Side-chain replacements in a nanobody modelled against flagellar FliJ

The target is the flagellar protein FliJ from Planctomycetota: MSVLSPWLATLQHVREYRRDAALRSLAQSIQAATKIRDTADEVATTLSGLGKAQKASDHVRRLDTERLRQVCLERDRLQSILTDLRRQLIAAEKLVRQTQETAAAKHVEAEVLRRLQDRLDSTIRQAQRRQEEQTPAETFASLCNGRHPG

The starting nanobody is: QVQLQESGGGLVQAGGSLRLSCAASGHTYRIKAVGWFRQAPGKEREFVGAINTRSGTTSYADSVKDRFTISRDNAKNTVYLEMNNLKPEDTAVYYCAARNFSGVDYSNQGYYVYWGQGTQVTVSS

The predicted pose of the binder on its target:
Amino acid sequence: MSVLSPWLATLQHVREYRRDAALRSLAQSIQAATKIRDTADEVATTLSGLGKAQKASDHVRRLDTERLRQVCLERDRLQSILTDLRRQLIAAEKLVRQTQETAAAKHVEAEVLRRLQDRLDSTIRQAQRRQEEQTPAETFASLCNGRHPG
Amino acid sequence: QVQLQESGGGLVQAGGSLRLSCAASGHTYRIKAVGWFRQAPGKEREFVGAINTRSGTTSYADSVKDRFTISRDNAKNTVYLEMNNLKPEDTAVYYCAARNFSGVDYSNQGYYVYWGQGTQVTVSS
Repeated sequence: MSVLSPWLATLQHVREYRRDAALRSLAQSIQAATKIRDTADEVATTLSGLGKAQKASDHVRRLDTERLRQVCLERDRLQSILTDLRRQLIAAEKLVRQTQETAAAKHVEAEVLRRLQDRLDSTIRQAQRRQEEQTPAETFASLCNGRHPG
Repeated sequence: QVQLQESGGGLVQAGGSLRLSCAASGHTYRIKAVGWFRQAPGKEREFVGAINTRSGTTSYADSVKDRFTISRDNAKNTVYLEMNNLKPEDTAVYYCAARNFSGVDYSNQGYYVYWGQGTQVTVSS
């Protein structure tokens, strides 16, 4: 029997809802950080490829200053982009840490209540077993008298 | 190098439709994303929409989201902008732009490395 059950069920529902919302926020922040990191890695790979193409071109061709100038401009643009992406990544990783701390706190709040319910249920089952072993008629009489258990 | 050429611009009545093309040539294997931007007279260039050329995933500015569609034909190295239900405020020079990486910030014009010359779209009332 759980006279507190409707009230505890409502409180548990609220805490589980808040925990689940915090977990969704955490997942979103992780996804955002991962996307920025993967983009930065792709830009870094592209920069490495430009370096290799530049070396090959230098060995094969005579002086072509306009082509070399265009490659340098592209490299400088991509390096600037990479720097900006790495700055964004720092901010995104900070948000991941913040949402992780929130989710951990909400998890603890829900877990504490769940453990209290488990201990209450266990105590009730133990009392019911002792009552059934000793005085089954007393158990029936207690229910019929309407005494509020507390 | 990558060269981009827009085509398909012109004059159209309000409510009408127009399809722009962005043909790429040169080192087209480097292109990972194509964006469309537009610039009305006296205004700054603004993002219209973009497509990831590998996955086909698209994104759009809110002002055009239900009216414009971006598609691709990788065999022709061409990206299209289909514009429906055109309004006078859509009047602008439309530019296609390309970049050699995908991922985030498709609306950031500073992330596009190659640019076309632009094509005029005029929507009469």

The site is a helical surface where the target's hydrophobic Ile36, Val43, Leu78, Ile81 and Leu85 lie among polar residues such as Thr39, Glu42, Glu74 and Arg77. The nanobody meets it mainly through CDR3, the loop containing every position replaced below, while its CDR1 residue Lys32 forms a salt bridge with target Glu42. Numbering is sequential along each chain, with no antibody scheme applied.

All structures and effects on binding are computed, not measured. Each candidate is compared with the parent sequence, the best design up to that point.

(1) The first candidate has leucine in place of Val113, which packs against the target's Glu74. The modelled interface improves. Leucine keeps that contact, reaches target Leu78 and gains a backbone hydrogen bond to Arg77, so its extra length probably lets it join the hydrophobic patch. This becomes the parent sequence.

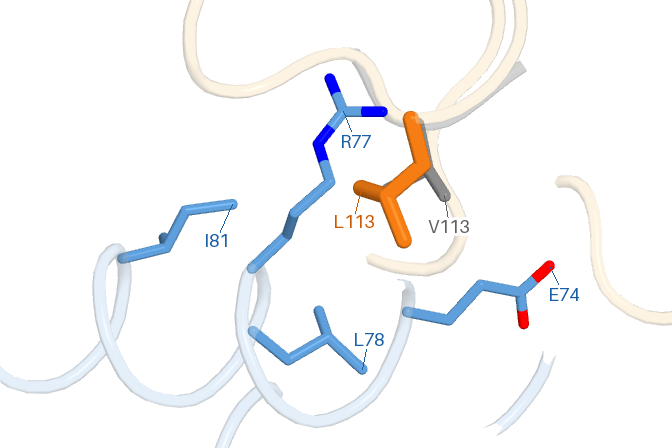
Leucine in place of Val113 near Glu74, Arg77, Leu78 and Ile81, with the old side chain gray, the new one orange and target residues blue. In every panel, a dashed line is a polar contact in that particular model; the text follows the consensus of the predictions, so the two can differ.

(2) Tyrosine takes the place of Phe101, whose ring lies against the target's Thr39, Glu42, Val43, Leu78 and Ile81. The modelled interface deteriorates. Tyrosine touches the same residues, but binder Val104 loses its packing on Thr39 and binder Asp105 its hydrogen bond to Gln88. The added hydroxyl may fit poorly in this largely nonpolar space and shift the loop.

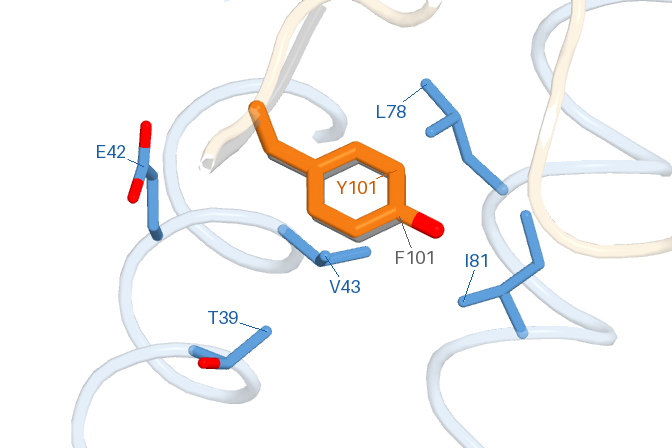
Tyrosine in place of Phe101, with target Thr39, Glu42, Val43, Leu78 and Ile81.

(3) Tyrosine in place of Phe101 is now paired with methionine in place of Leu113, which touches the target's Glu74, Arg77 and Leu78. The modelled interface deteriorates sharply, and no reliable pose emerges. Flexible methionine may compound the cost of tyrosine, although it is never tested alone.

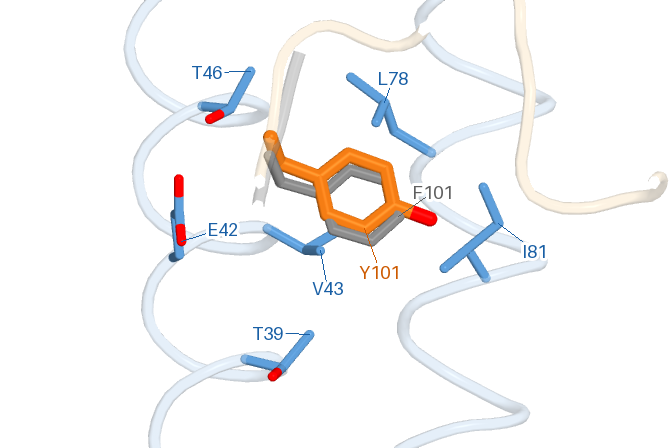
Tyrosine in place of Phe101, with target Thr39, Glu42, Val43, Thr46, Leu78 and Ile81.

(4) Isoleucine stands in place of Val104, which packs on the target's Lys35, Ile36 and Thr39 and hydrogen-bonds to Thr39 through its backbone. The modelled interface is essentially unchanged. Isoleucine preserves these contacts and adds Leu85, suggesting room for another carbon but little reward for it. The parent sequence stays.

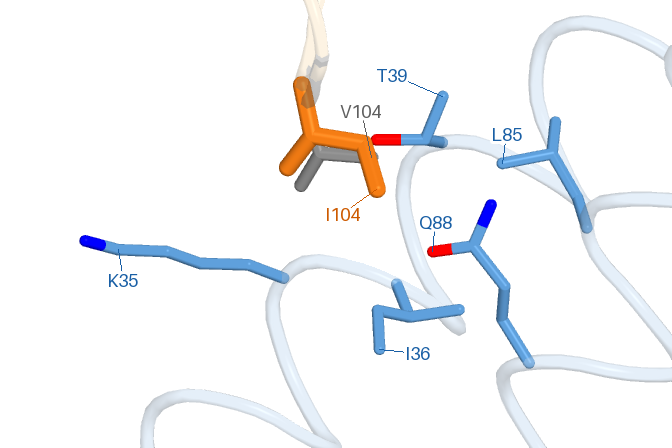
Isoleucine in place of Val104, with target Lys35, Ile36, Thr39, Leu85 and Gln88.

(5) This candidate has tryptophan in place of Phe101, amid the hydrophobic patch, and serine in place of Asn108, which only grazes target Asp84. A large deterioration follows, leaving the model unable to place the binder with confidence. An oversized ring is the likelier cause, given how little Asn108 touches, but the two replacements are not separated.

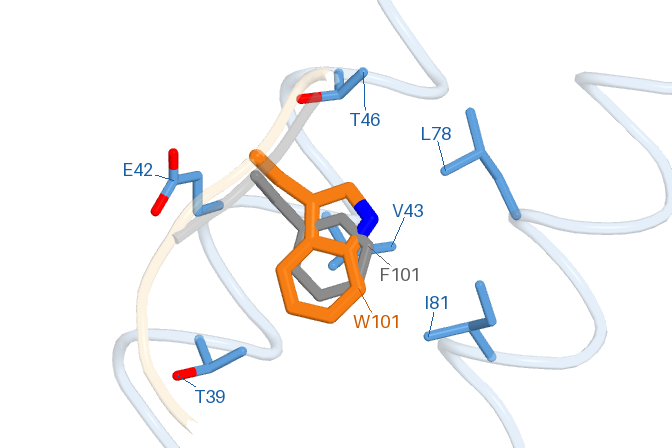
Tryptophan in place of Phe101, with target Thr39, Glu42, Val43, Thr46, Leu78 and Ile81.

(6) Asparagine is put in place of Ser102, which hydrogen-bonds to target Glu42 through both backbone and side chain, and valine returns in place of Leu113, beside Glu74, Arg77 and Leu78. The modelled interface deteriorates markedly. Asparagine merely brushes Thr39 and Glu42, while valine still packs on Glu74 and Leu78 but lacks the bond to Arg77. The binder's Phe101 also loses Leu78, and its Val104 loses Thr39. Valine has already proved less favorable, and the longer asparagine probably adds to the damage by unseating the loop from Glu42.

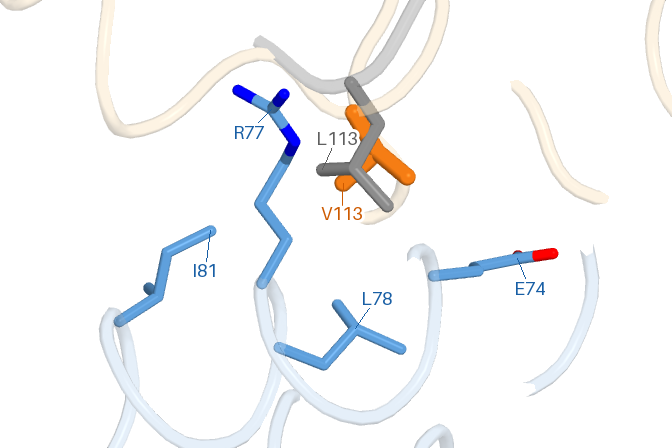
Valine in place of Leu113, with target Glu74, Arg77, Leu78 and Ile81.

(7) Isoleucine alone is tried in place of Leu113, the neighbor of target Glu74, Arg77 and Leu78. The modelled interface holds about level, and leucine is retained. Isoleucine packs on all three residues without the backbone bond to Arg77, which suggests that hydrophobic bulk matters more here than that bond.

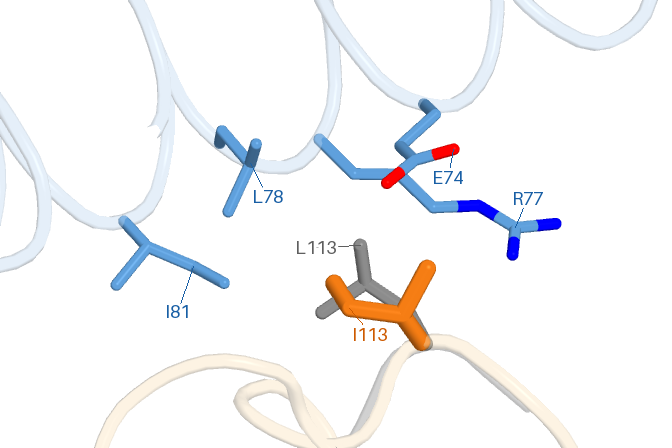
Isoleucine in place of Leu113, with target Glu74, Arg77, Leu78 and Ile81.

(8) Proline in place of Asn100, which in the parent sequence only skims the target's Glu42, Thr46 and Leu78, accompanies isoleucine in place of Val104, beside Lys35, Ile36 and Thr39. The modelled interface improves, and both replacements are carried forward. Proline packs on Thr46 and forms a backbone hydrogen bond with it, and isoleucine again reaches Leu85, although binder Lys32 loses its salt bridge. Since isoleucine alone made little difference, the gain probably comes from proline, perhaps also through stiffening the loop, or from the pair together.

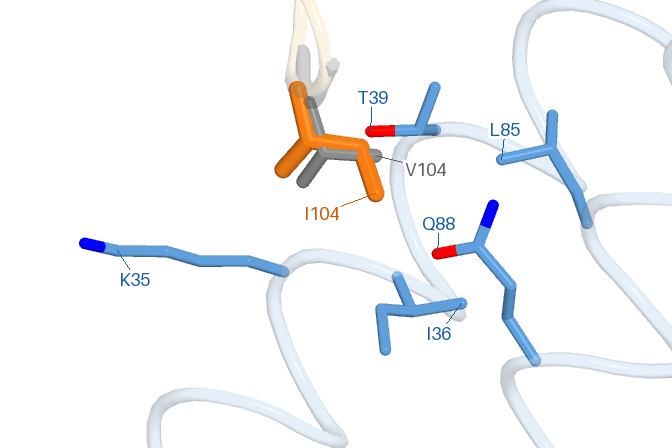
Isoleucine in place of Val104, with target Lys35, Ile36, Thr39, Leu85 and Gln88.

(9) Arginine is placed at Tyr112, whose backbone hydrogen-bonds to target Arg77, and leucine at Tyr114, which packs on and hydrogen-bonds to target Glu74. The modelled interface deteriorates severely, with no dependable binding geometry. Leucine cannot supply a hydroxyl, and arginine brings positive charge near Arg77; either could be responsible.

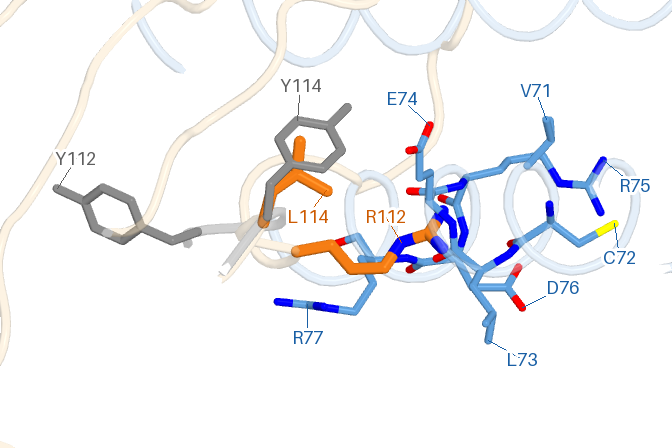
Leucine in place of Tyr114 and arginine in place of Tyr112, overlaid on the parent pose beside target Val71 to Arg77.

(10) Glycine in place of Phe101 removes the ring lying between the target's Val43 and Ile81, while histidine in place of Tyr112 alters the residue bonded to Arg77. Here the modelled interface deteriorates greatly and the pose is uncertain. An emptied hydrophobic patch is a plausible reason, though histidine may contribute.

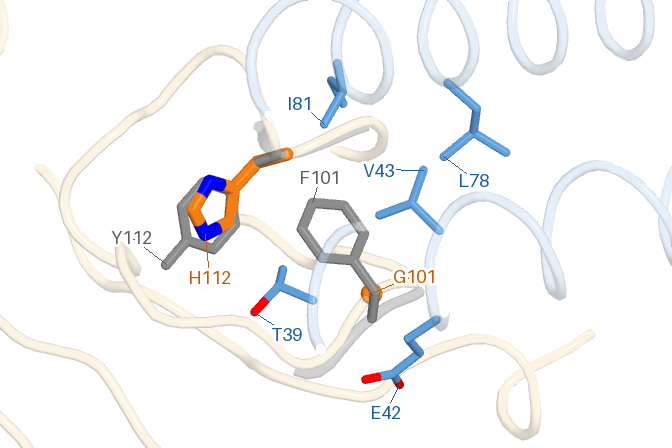
Glycine in place of Phe101 and histidine in place of Tyr112, overlaid on the parent pose with target Thr39, Glu42, Val43, Leu78 and Ile81.

(11) The next candidate carries asparagine in place of Asp105, a hydrogen-bond partner of target Gln88, and arginine in place of Tyr112, next to target Arg77. The deterioration is large, and the model settles on no trustworthy pose. Asparagine could in principle still bond to Gln88, which casts suspicion on position 112. Its backbone contact does not explain a need for tyrosine, whose ring may instead support the loop.

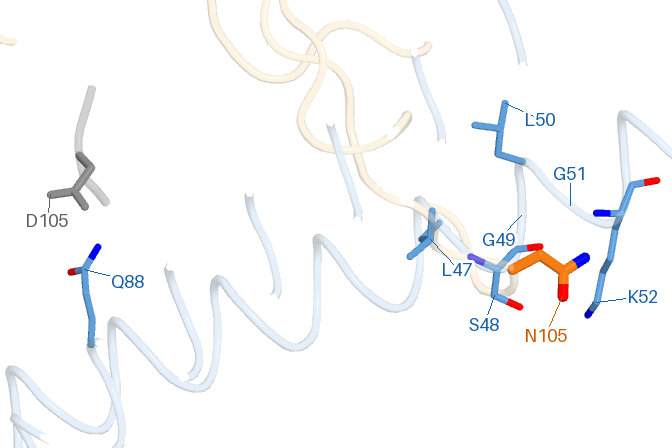
Asparagine in place of Asp105, overlaid on the parent pose with target Leu47 to Lys52 and Gln88.

(12) Threonine goes in place of Ser102, the partner of target Glu42, and glycine in place of Asp105, the partner of target Gln88. The modelled interface improves, making this the parent sequence. Threonine keeps both kinds of hydrogen bond to Glu42, whereas glycine has no persistent target contact, so the Gln88 bond from this position appears dispensable. The contacts do not explain the gain, and neither replacement can be credited alone.

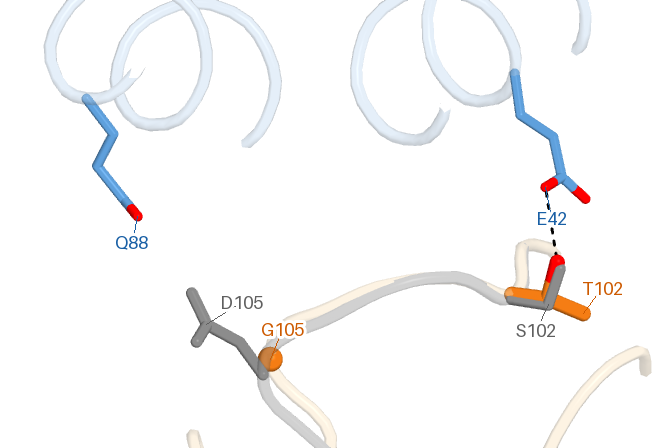
Threonine in place of Ser102 and glycine in place of Asp105, with target Glu42 and Gln88.

(13) Glycine in place of Phe101, over the target's hydrophobic patch, is combined with phenylalanine in place of Tyr114, which bonds to target Glu74. The modelled interface deteriorates steeply, and the binder's position is unresolved. Losing the ring at 101 may suffice, but the missing hydroxyl at 114 could also count.

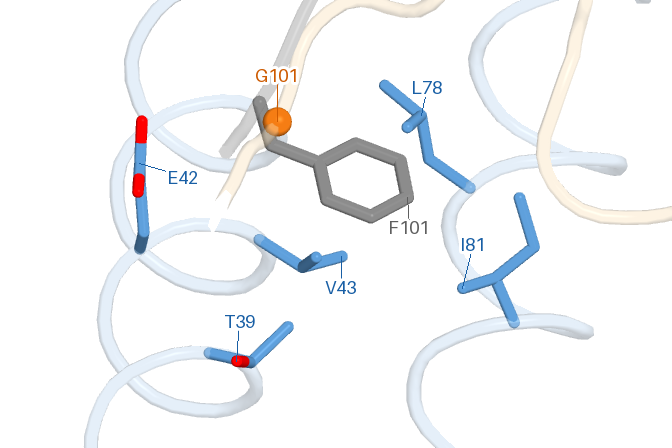
Glycine in place of Phe101, overlaid on the parent pose with target Thr39, Glu42, Val43, Leu78 and Ile81.

(14) Isoleucine is introduced in place of Tyr111, which packs on the target's Ile81 and Leu85 and hydrogen-bonds to Asp84 and Gln88. With this single replacement the modelled interface deteriorates sharply. The binder adopts a different pose, with isoleucine against target Leu26, Ala27 and Ile30. Hydrophobicity alone is apparently not enough to hold this position at the original site.

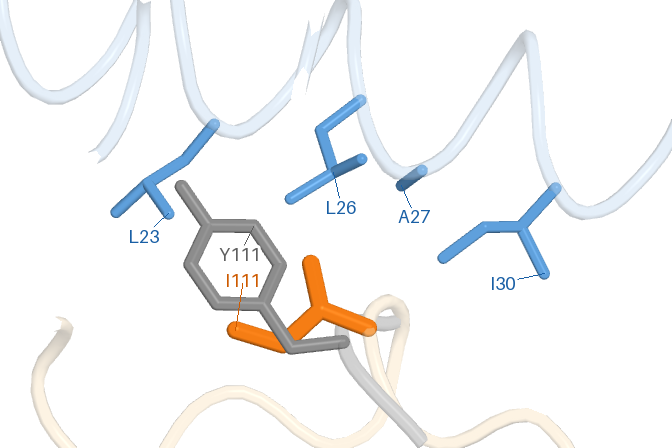
Isoleucine in place of Tyr111, with the parent binder overlaid on the new pose beside target Leu23, Leu26, Ala27 and Ile30.

(15) Histidine in place of Tyr111, the contact for target Ile81, Asp84, Leu85 and Gln88, joins isoleucine in place of Leu113, which packs on Glu74 and Leu78. The modelled interface deteriorates substantially. Histidine retains only a hydrogen bond to Asp84, and isoleucine shifts toward Arg77, Leu78 and Ile81. Further along the binder, Pro100 loses its bond to Thr46, Thr102 one bond to Glu42, and Ile104 its packing on Lys35. Isoleucine was tolerated in an earlier parent, so the smaller, more polar histidine is the likelier cause.

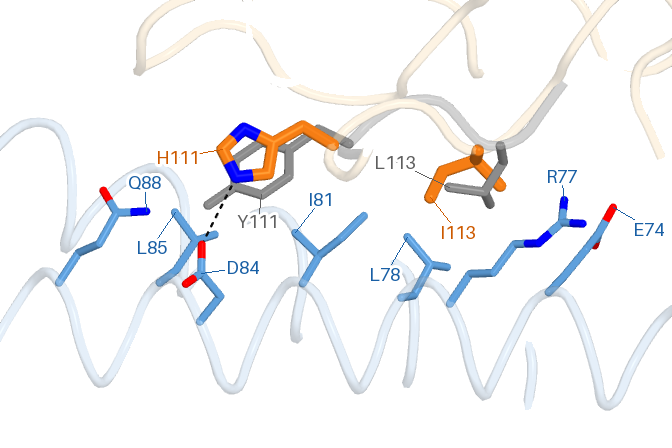
Isoleucine in place of Leu113 and histidine in place of Tyr111, with target Glu74, Arg77, Leu78, Ile81, Asp84, Leu85 and Gln88.

The best design overall is candidate 12: QVQLQESGGGLVQAGGSLRLSCAASGHTYRIKAVGWFRQAPGKEREFVGAINTRSGTTSYADSVKDRFTISRDNAKNTVYLEMNNLKPEDTAVYYCAARPFTGIGYSNQGYYLYWGQGTQVTVSS

It carries Pro100, Thr102, Ile104, Gly105 and Leu113. Its modelled interface is confidently predicted and much improved over the start, and includes a salt bridge from CDR1 Arg30 to target Glu74.

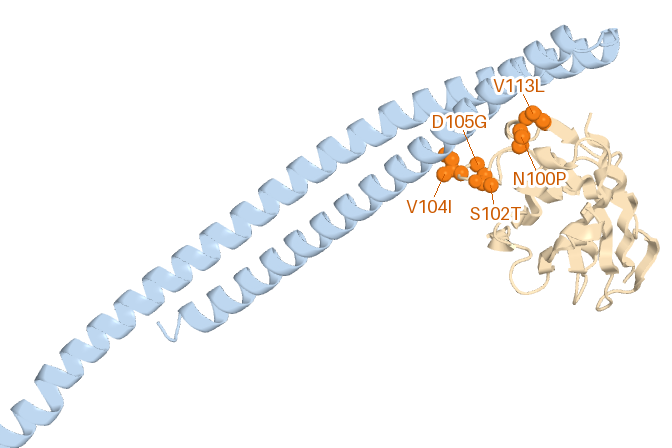
The final complex, with the target pale blue, the binder pale orange and side chains that differ from the start as orange spheres.

The predictions favor a CDR3 that covers the target's hydrophobic patch and hydrogen-bonds to its polar rim. Binder position 101 suits phenylalanine, against target Val43, Leu78 and Ile81, and position 111 suits tyrosine, which both packs on Ile81 and Leu85 and bonds to Asp84 and Gln88. Leucine or isoleucine serves at 113 beside Leu78, valine or isoleucine at 104 beside Ile36, a small hydroxyl side chain at 102 for Glu42, and probably proline at 100 for Thr46. Position 105 can do without a side chain, at least alongside Thr102.

The predictions argue against enlarging or removing the ring at 101, giving 111 a side chain that does only part of tyrosine's work, or shortening 113 to valine. Asparagine at 102 and the loss of Tyr112 or Tyr114 are also best avoided, although these appear only in combination with other replacements.